Substitutions in an antibody Fv designed against a Luteibacter pilin

The target was the major type 1 subunit fimbrin (pilin) of Luteibacter, or possibly one domain of it.

Target sequence, whose residues carry no prefix: MKISTITLAIAITLGATSFTAGAADLDGTINFTGSLTTSTCLIEGKPPGQNLAKKDVDLGGVPIGKLATAGATAGDRGFSITIGGSGDTGCEDGKLARVGFDTSSPLLDTTTGRLNVDAGGATGVQIEVANQDDDKAIHMFTERSHPVVIANHTAVIPLIARYHSLGNPVAGTANSRIGFNVTFD

Starting Fv, with its heavy (H:) and light (L:) chains each numbered sequentially: VH: QVHLVQSGSELKKPGASVKVSCKASGYDFTLYKMKWVRQAPGQGLEWMGWIRPSSGEPAYAQGFTGRFVFSLDTSVDTAFLEISSLKTEDTGIYYCATLTLKYENPDDNDLTKEEVWGRGTLVTVSS VL: QSVLTQPPSASGTPGQSVNISCSGSSSNIGDDYVYWYQQLPGTAPKLLIYRTNNRASGVPDRFSGSKSDTSASLAISGLRSEDEADYYCATSDDYYDPDLFGGGTKLTVL

Predicted starting complex, target first:
């Protein structure tokens, strides 16, 4: 019977605070990973949003003398990103597809919009990606590729990779990478 | 083997319209931007603009945003330039051009660029 | 309203070298690659140099291109009488603007 509660109104205040700050009582962390996507188009034949698509581009060997001067370019190699496919009925015709790049990529030079190569290899060179249709370089930090309309549930986005000299190149391996995504308008 | 074949000369009066064609062969028409260039008699080259077959997107240089229309028929790999309300200052040669990739040395697998031009279409506008 | 400025004429004698200049701005030559074209009398233009210093297919190595800051140059060494032509520089500013041509330089070989 009866709550005779009269509390220590004075102590209330301050000293009676329960230290139920339970955040310090954690034993561990469970990590959940996953994604939600608005696109149904396959990307290089893989489901979108799971970083499953891989595109390998072999620039080959280039004589270092072709890159002697800052701003020189060499080693152009065509490649493409394929969106959808004839059986990909969820990839809706009429939308414009573009390739965008992961702007947090460690090898991305955010000033030039080009990629640095792995340490321990060549120096004084970057990798440039360009649109194939007009040879214009893509600033991978600020820009996306030119658009391609989806037709017959497919879009093929044609690109070029090449070496770009920073001046005084030193020979070596020139490997790099960047994440990419496809956006639709 | 890459060819751009343009339609023949046109003689028009002021106020008429003209449609110049540029038929492409020997490459994938959808991979490369088609450019249009005007050259008035005795004058330099002017970029009029371009059209991307991959998206259908045209772009026009300043001074060419009104009476000039670029279009495509991708079923026959053909680009078109239409000029409406012709003026005498529209007299000139109209070129189509595209920049394509070409192997120079298959052993090193290095690509170079080749720009292919049509022979030009003379459009004469006189009263 | 970008403009590429070329000298209206240049000349040389067979065996000499000449340079044809192209002056622009930070928004065209400064930011983008430069292209060079040769136009022989009565013919369509021919691409000589793409991306500032790369020779197009079939172009002899006596043709070379360069740029510095907002200016570009076409160098022709060992001049020959068949080099007598009009020469144009070209570049582009951004996605929505088409390419720009210089006014052209008439090269005379004496």
């Amino acid at each position: 019977m009866k709550i005779s509660t009269i509390t220590l109104a004075i102590a209330i205040t301050l000293g009676a605070t329960s230290f139920t700050a339970g955040a310090a009582d954690l034993d561990g962390t469970i990590n959940f990973t996953g994604s939600l996507t608005t696109s149904t188009c396959l990307i290089e034949g893989k489901p979108p949003g799971q970083n499953l698509a891989k595109k390998d581009v072999d620039l080959g060997g280039v004589p270092i003398g072709k890159l002697a001067t800052a701003g020189a370019t060499a080693g152009d190699r065509g490649f493409s990103i394929t969106i959808g496919g004839s059986g990909d009925t969820g990839c809706e015709d009429g939308k414009l597809a573009r390739v965008g790049f992961d702007t947090s990529s460690p090898l991305l030079d955010t000033t030039t919009g080009r990629l640095n190569v792995d340490a321990g290899g060549a120096t004084g060179v970057q990798i440039e990606v360009a649109n194939q249709d007009d040879d214009k370089a893509i600033h991978m930090f600020t820009e996306r590729s030119h658009p391609v309309v989806i037709a017959n549930h497919t879009a093929v986005i044609p690109l070029i990779a090449r070496y770009h000299s920073l001046g005084n190149p030193v020979a070596g391996t020139a490997n790099s990478r960047i994440g990419f995504n496809v956006t639709f308008d | 083997q890459v060819h751009l074949v343009q339609s023949g000369s046109e003689l028009k009066k002021p106020g008429a319209s003209v449609k110049v064609s540029c038929k492409a062969s020997g490459y994938d028409f959808t991979l490369y931007k088609m450019k249009w260039v005007r050259q008035a008699p005795g004058q330099g080259l002017e970029w009029m603009g371009w059209i991307r077959p991959s998206s259908g997107e045209p772009a026009y240089a300043q001074g060419f945003t009104g009476r000039f229309v670029f279009s495509l028929d991708t079923s026959v790999d053909t680009a078109f330039l239409e000029i409406s309300s012709l003026k005498t200052e529209d007299t000139g040669i109209y070129y189509c051009a595209t920049l394509t990739l070409k192997y120079e040395n298959p052993d090193d697998n290095d690509l170079t660029k080749e720009e292919v031009w049509g022979r030009g279409t003379l459009v004469t506008v006189s009263s | 309203q970008s403009v590429l400025t070329q000298p209206p004429s240049a000349s040389g004698t067979p065996g000499q070298s000449v340079n044809i200049s192209c002056s622009g701005s930070s928004s065209n030559i400064g930011d983008d690659y430069v292209y060079w074209y040769q136009q022989l009398p009565g013919t369509a233009p021919k691409l000589l140099i793409y991306r500032t210093n790369n020779r197009a297919s079939g172009v002899p190595d006596r043709f070379s291109g360069s740029k510095s800051d907002t200016s570009a140059s076409l160098a022709i060494s060992g001049l020959r009488s068949e080099d007598e032509a009009d020469y144009y520089c070209a570049t582009s500013d951004d996605y929505y603007d088409p390419d720009l041509f210089g006014g052209g330089t008439k090269l005379t070989v004496l």

All structures and binding outcomes here were computed, and none was tested by experiment.

1. The first mutant was H:L101F/L:S92W. H:Leu101, in CDR-H3, had packed against Gln132 and Ile160, and L:Ser92, in CDR-L3, had hydrogen-bonded to Lys136. The predicted effect on binding, relative to the starting design, was to improve it, and both substitutions were kept. H:Phe101 retained the leucine's contacts and also reached Asp135, while L:Trp92 lay against Lys136. The larger rings probably buried more surface, although this pair could not show which mattered more.

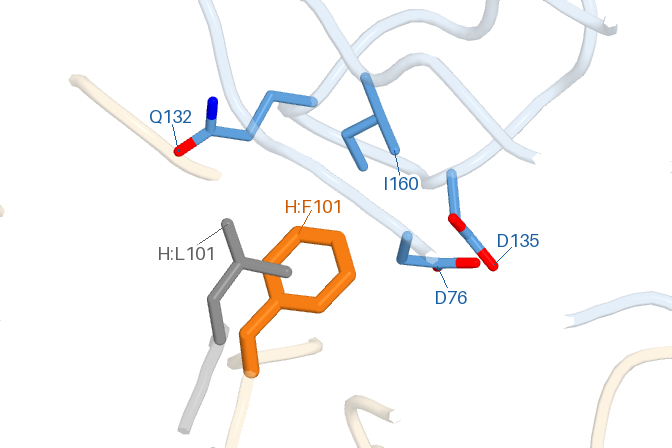
H:L101F, with the old side chain in gray, the new one in orange, and target residues Asp76, Gln132, Asp135 and Ile160 in blue. In every panel, a dashed line is a polar contact in that particular model; the text goes by what most predictions agree on, which may be fewer bonds.

2. In H:N109T/L:R51W, the asparagine had hydrogen-bonded to the Leu59 backbone. L:Arg51, in CDR-L2, had formed salt bridges with Asp76 and Asp135 and a hydrogen bond to Thr73, despite lying against the like-charged Arg162. The predicted consequence was greatly weakened binding. No reliable pose emerged. Tryptophan cannot neutralize two carboxylates, a plausible cause, though the threonine may have contributed.

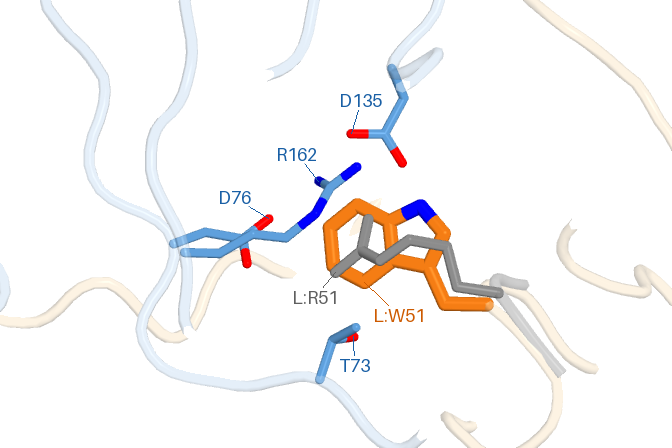
L:R51W laid onto the earlier design's pose, with Thr73, Asp76, Asp135 and Arg162.

3. H:R52Q/L:W92M replaced the tryptophan on Lys136 and a CDR-H2 arginine that had paired with Asp133 and Asp134 and hydrogen-bonded to His146. Predicted binding trailed that of the best design so far. The complex could not be modelled with confidence. Losing a positive charge beside two aspartates probably hurt, as might losing the broad indole ring.

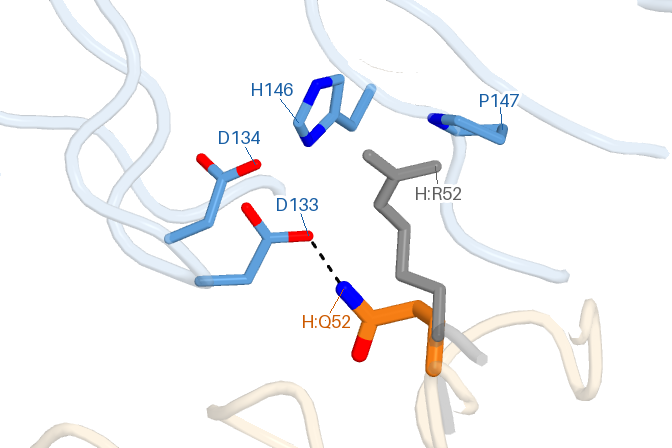
H:R52Q, with Asp133, Asp134, His146 and Pro147.

4. Next came H:K33P/H:T100V/H:F101M. H:Lys33, in CDR-H1, had made a backbone-to-backbone hydrogen bond with Asp133 and a salt bridge with Asp134. H:Thr100 had no steady contact, and H:Phe101 had rested on Gln132, Asp135 and Ile160. The modelled effect on binding was to reduce it sharply. The pose was left uncertain. Proline lacks an amide hydrogen and restricts the backbone, so it may have disrupted the pairing with Asp133, but it was not tested alone.

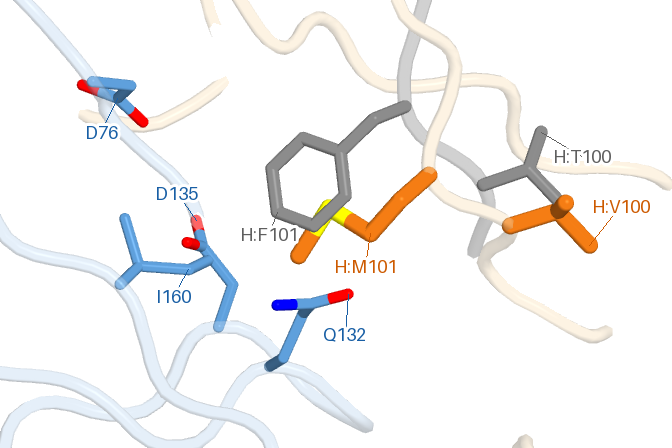
H:F101M and H:T100V, with Asp76, Gln132, Asp135 and Ile160.

5. H:S55M/H:F101Y/L:D97Q altered the same phenylalanine, a serine that had packed on Pro147, and an aspartate that had lain against Lys136. The computed consequence was weakened binding. With no dependable pose, the cause remained open: added bulk at either heavy-chain position and the loss of a negative charge near Lys136 were all candidates.

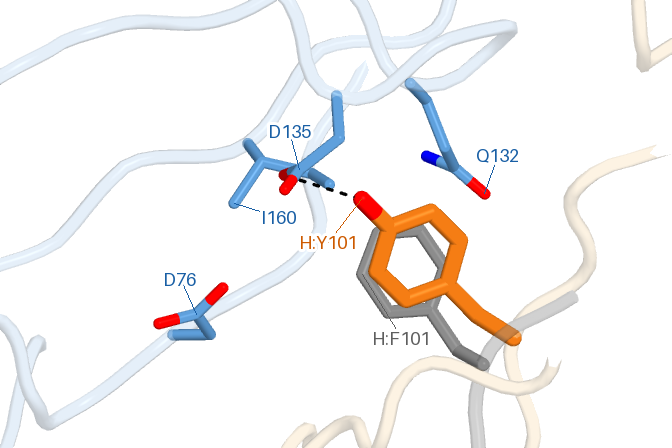
H:F101Y, with Asp76, Gln132, Asp135 and Ile160.

6. H:K33D/H:E57F/L:D97Q changed the lysine paired with Asp134, a glutamate that had grazed Pro147, and again the aspartate beside Lys136. Predicted binding fell far short of that of the best design so far. No convincing pose was found. A carboxylate facing Asp133 and Asp134 would probably be repelled, though the other substitutions could have shared the blame.

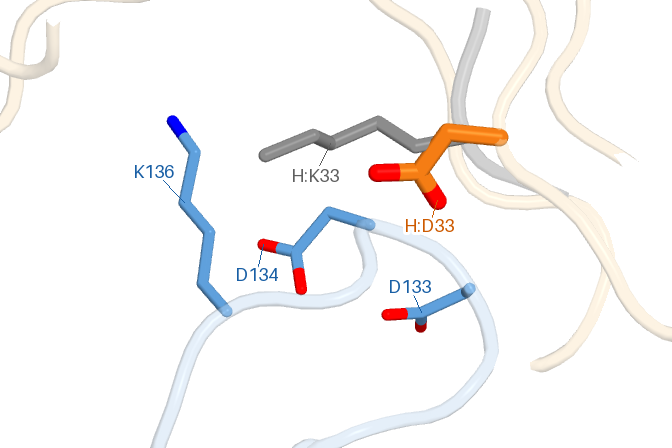
H:K33D, with Asp133, Asp134 and Lys136.

7. H:K33V changed only the lysine that had bonded to the Asp133 backbone and the Asp134 side chain. The predicted effect on binding was essentially nil, and the substitution was not adopted. H:Val33 kept the backbone hydrogen bond and packed against both aspartates. The salt bridge therefore seemed dispensable, provided the replacement preserved that backbone bond and brought no negative charge.

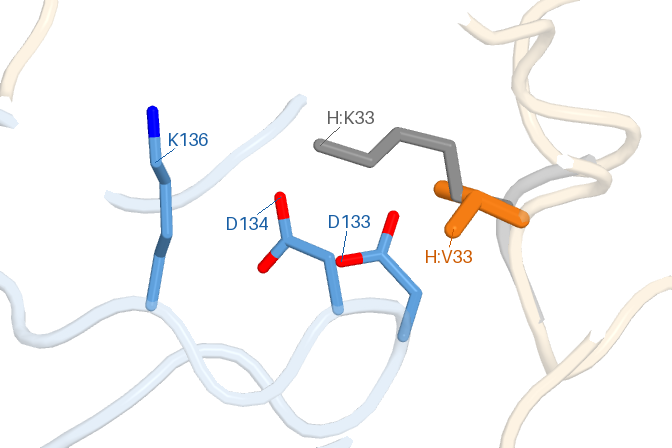
H:K33V, with Asp133, Asp134 and Lys136.

8. H:L99I exchanged a CDR-H3 leucine that had packed on Asp135 for its isomer. The predicted consequence was strengthened binding, and the substitution was carried forward. H:Ile99 lay against Asp133 and Asp134, and H:Asp110 gained hydrogen bonds to the backbone of Gly75 and Asp76. Branching at the beta carbon may have fitted the acidic loop better and helped position the rest of CDR-H3.

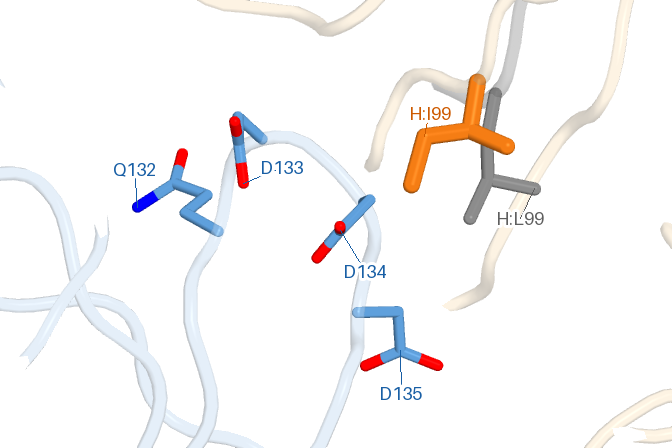
H:L99I, with Gln132, Asp133, Asp134 and Asp135.

9. L:T52N changed a CDR-L2 threonine that had no steady contact with the target. Modelled binding resembled that of the best design so far, and threonine was retained. The asparagine only brushed Gly71, probably too peripheral a contact to matter.

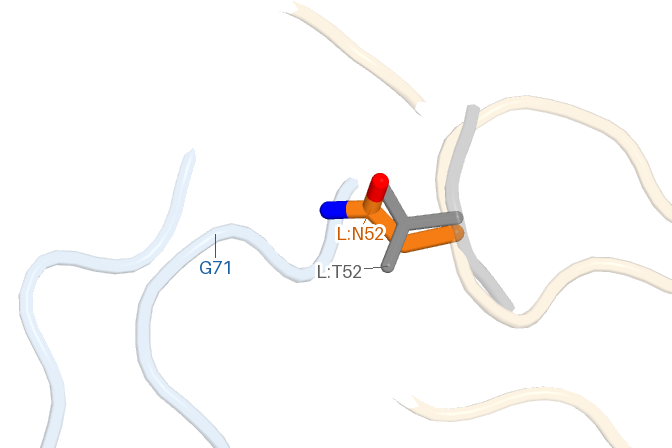
L:T52N, with Gly71.

10. H:F101L restored the original leucine in place of the ring on Gln132, Asp135 and Ile160. The predicted effect on binding was to reduce it. Leucine still touched Gln132 and Ile160 but no longer reached Asp135, and a new contact between H:Leu111 and Arg77 did not compensate. This reversion showed that the phenylalanine contributed in its own right, probably by spanning all three residues.

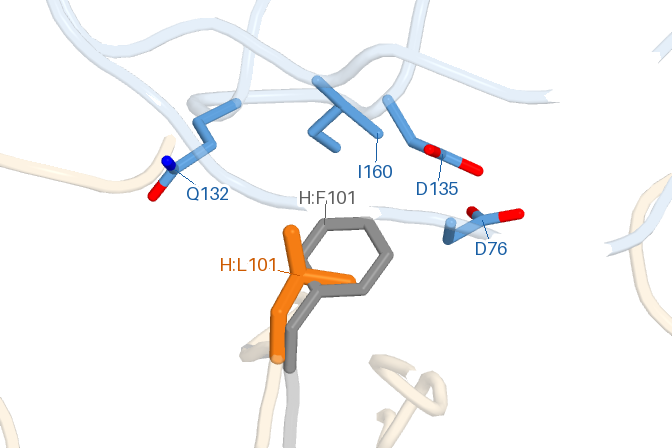
H:F101L, with Asp76, Gln132, Asp135 and Ile160.

11. In H:S54G/H:E57L/H:F101R, the serine had packed on Val148 and hydrogen-bonded to the backbone of Pro147 and Val149. The glutamate had skimmed Pro147, and the phenylalanine had covered Gln132, Asp135 and Ile160. The computed consequence was weakened binding. H:Gly54 kept only the Val149 bond, and H:Leu57 made glancing contacts. H:Arg101 formed a salt bridge with Asp135 but came close to Arg162, while H:Asp110 lost its bonds to Lys66 and Gly75. Repulsion and lost packing may together have outweighed the new ion pair.

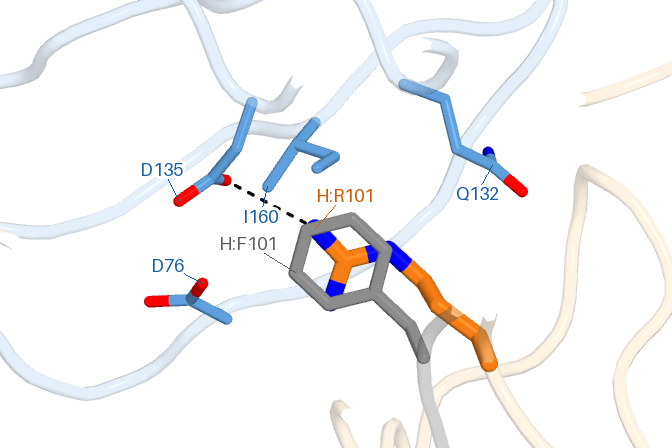
H:F101R, with Asp76, Gln132, Asp135 and Ile160.

12. H:D110L replaced a CDR-H3 aspartate that had formed a salt bridge with Lys66 and hydrogen bonds to the backbone of Gly75 and Asp76, close to the negative charge of Asp76. Predicted binding surpassed that of the best design so far, and the leucine was kept. It packed on Gly75 and Arg77. Nearby, H:Asp108 gained a salt bridge with Arg77, H:Asn109 a backbone hydrogen bond with Gly78, and H:Leu111 a contact with Gly78. Relief of repulsion and added nonpolar packing apparently repaid the lost polar bonds.

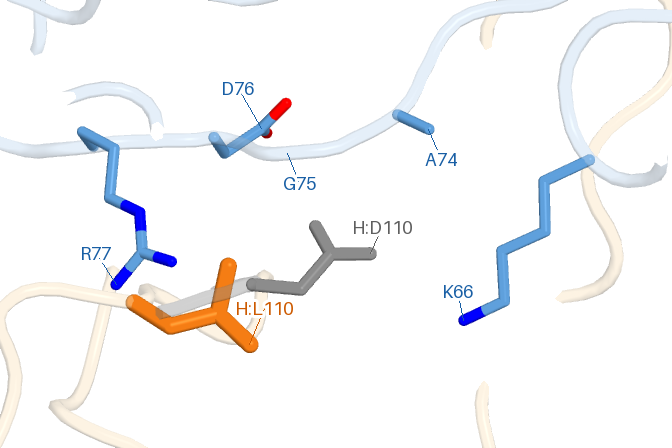
H:D110L, with Lys66, Gly75, Asp76 and Arg77.

13. H:Y32R/L:Y33S/L:Y96V replaced three tyrosines. H:Tyr32 had hydrogen-bonded to Gln132 and packed on it and Asp133. L:Tyr33, in CDR-L1, had lain against Thr73, Glu128 and His164, hydrogen-bonding to the last two, while L:Tyr96 had no steady contact. The predicted effect on binding was to reduce it greatly. H:Arg32 only grazed the tyrosine's partners, neither new light-chain residue engaged the target, and H:Ile99 and H:Phe101 lost touch with Asp135. Removing two rings that both packed and hydrogen-bonded was the likely cause.

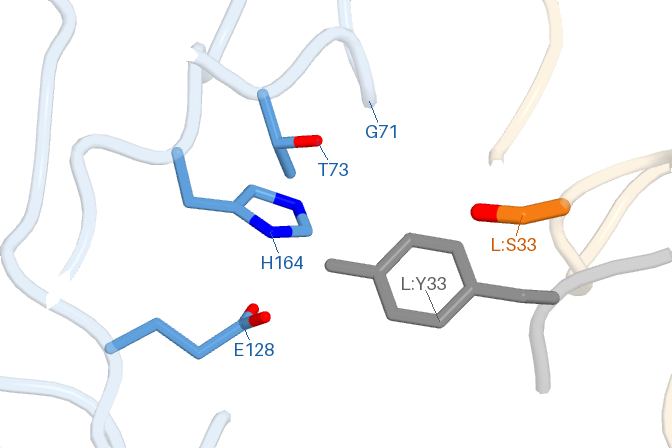
L:Y33S, with Gly71, Thr73, Glu128 and His164.

14. L:Y33I/L:Y96H changed the tyrosine bonded to Glu128 and His164, along with the one lacking steady contacts. The modelled consequence was weakened binding. Neither replacement held on to the target. Since only L:Tyr33 had contacts to lose, the result suggested that a shorter hydrophobic side chain could not supply its reach or its hydroxyl group.

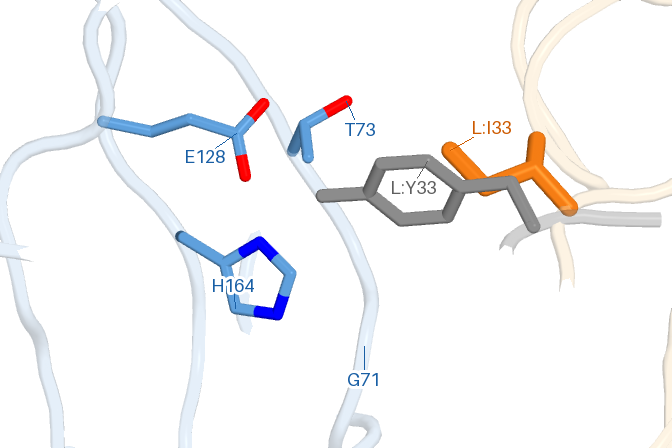
L:Y33I, with Gly71, Thr73, Glu128 and His164.

15. H:L110Y/L:Y33S replaced the leucine on Gly75 and Arg77 and the tyrosine on Thr73, Glu128 and His164. Predicted binding lagged far behind that of the best design so far. H:Tyr110 packed on Val62 and Gly75 and hydrogen-bonded to the Gly61 backbone, but the bonds from H:Asp108 to Arg77 and from H:Asn109 to Gly78 disappeared. L:Ser33 again made no lasting contact. Its vacated site probably explained part of the decline, so H:Tyr110 could not be judged separately.

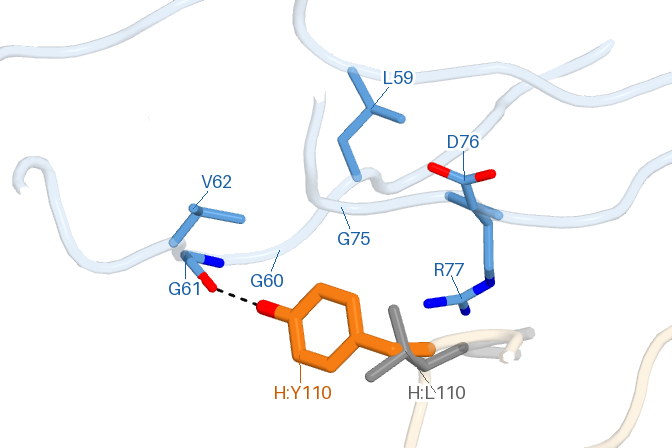
H:L110Y, with Gly61, Val62, Gly75, Asp76 and Arg77.

16. H:I99V/L:Y33G shortened the isoleucine, which by then contacted Asp133, Asp134 and Asp135, and removed the side chain bonded to Glu128 and His164. The computed effect on binding was to reduce it severely. No trustworthy pose resulted. The loss of L:Tyr33 was the likelier cause, given its other replacements, although valine may also have loosened the fit.

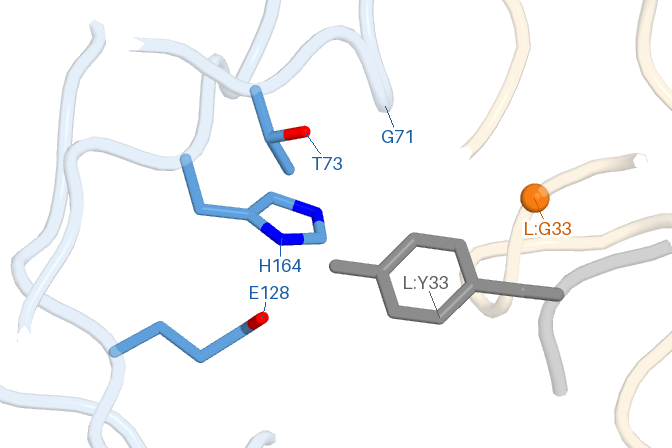
L:Y33G, with Gly71, Thr73, Glu128 and His164.

17. In H:L31I/H:S54A/H:D107N, the leucine had lightly touched Asp133 and Pro158, and the aspartate had no steady contact. The serine had packed on Val148 and bonded to the backbone of Pro147 and Val149. The predicted consequence was strengthened binding, and all three substitutions were kept. H:Ile31 packed on Pro158, H:Ala54 retained the Val148 and Val149 contacts, and H:Asn107 stayed clear of the target. H:Leu111 gained a contact with Asp76, but the H:Asp108 salt bridge and the contacts with Gly78 were lost. Better packing or less negative charge may have helped, though the contacts did not clearly explain the gain.

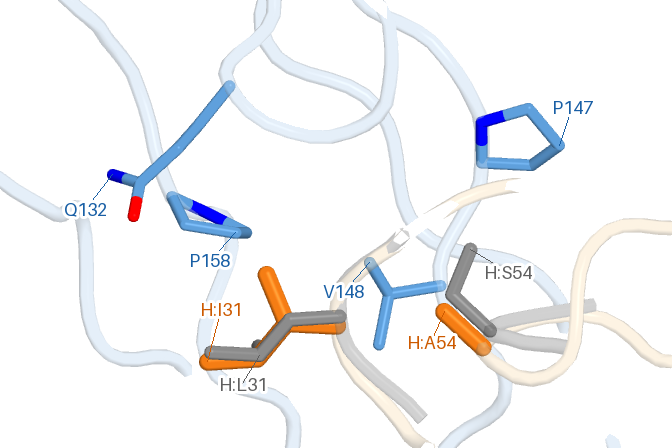
H:S54A and H:L31I, with Gln132, Pro147, Val148 and Pro158.

Mutant 17 was the best design overall, with a confidently modelled interface and far better predicted binding than the starting Fv. It carried H:L31I/H:S54A/H:L99I/H:L101F/H:D107N/H:D110L/L:S92W.

Final sequence: VH: QVHLVQSGSELKKPGASVKVSCKASGYDFTIYKMKWVRQAPGQGLEWMGWIRPASGEPAYAQGFTGRFVFSLDTSVDTAFLEISSLKTEDTGIYYCATITFKYENPNDNLLTKEEVWGRGTLVTVSS VL: QSVLTQPPSASGTPGQSVNISCSGSSSNIGDDYVYWYQQLPGTAPKLLIYRTNNRASGVPDRFSGSKSDTSASLAISGLRSEDEADYYCATWDDYYDPDLFGGGTKLTVL

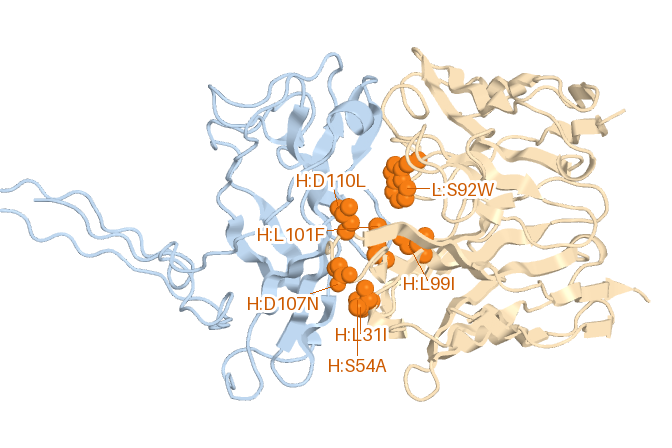
The whole final complex, with the target in pale blue, the binder in pale orange, and side chains that differ from the start as orange spheres.

The predictions favored a binder that met the acidic loop of Asp133 to Asp135 with both close packing and positive charge. Single substitutions supported isoleucine at H:99 and phenylalanine at H:101, while H:Tyr32 bonded to the adjacent Gln132. H:Arg52, L:Arg51 and H:Lys113 supplied salt bridges, although the arginines were changed only in combination and the lysine never. At H:33, lysine or valine served, each keeping the backbone bond to Asp133.

Around this loop, the models favored leucine over aspartate at H:110 against Gly75 and Arg77, and tyrosine at L:33 to reach Glu128 and His164. H:Ile31 on Pro158, H:Ala54 on Val148 and L:Trp92 on Lys136 belonged to improved mutants, without individual proof. On this partly combined evidence, the changes to avoid were a smaller residue at L:33, loss of either arginine, proline or aspartate at H:33, and a positive charge at H:101 near Arg162.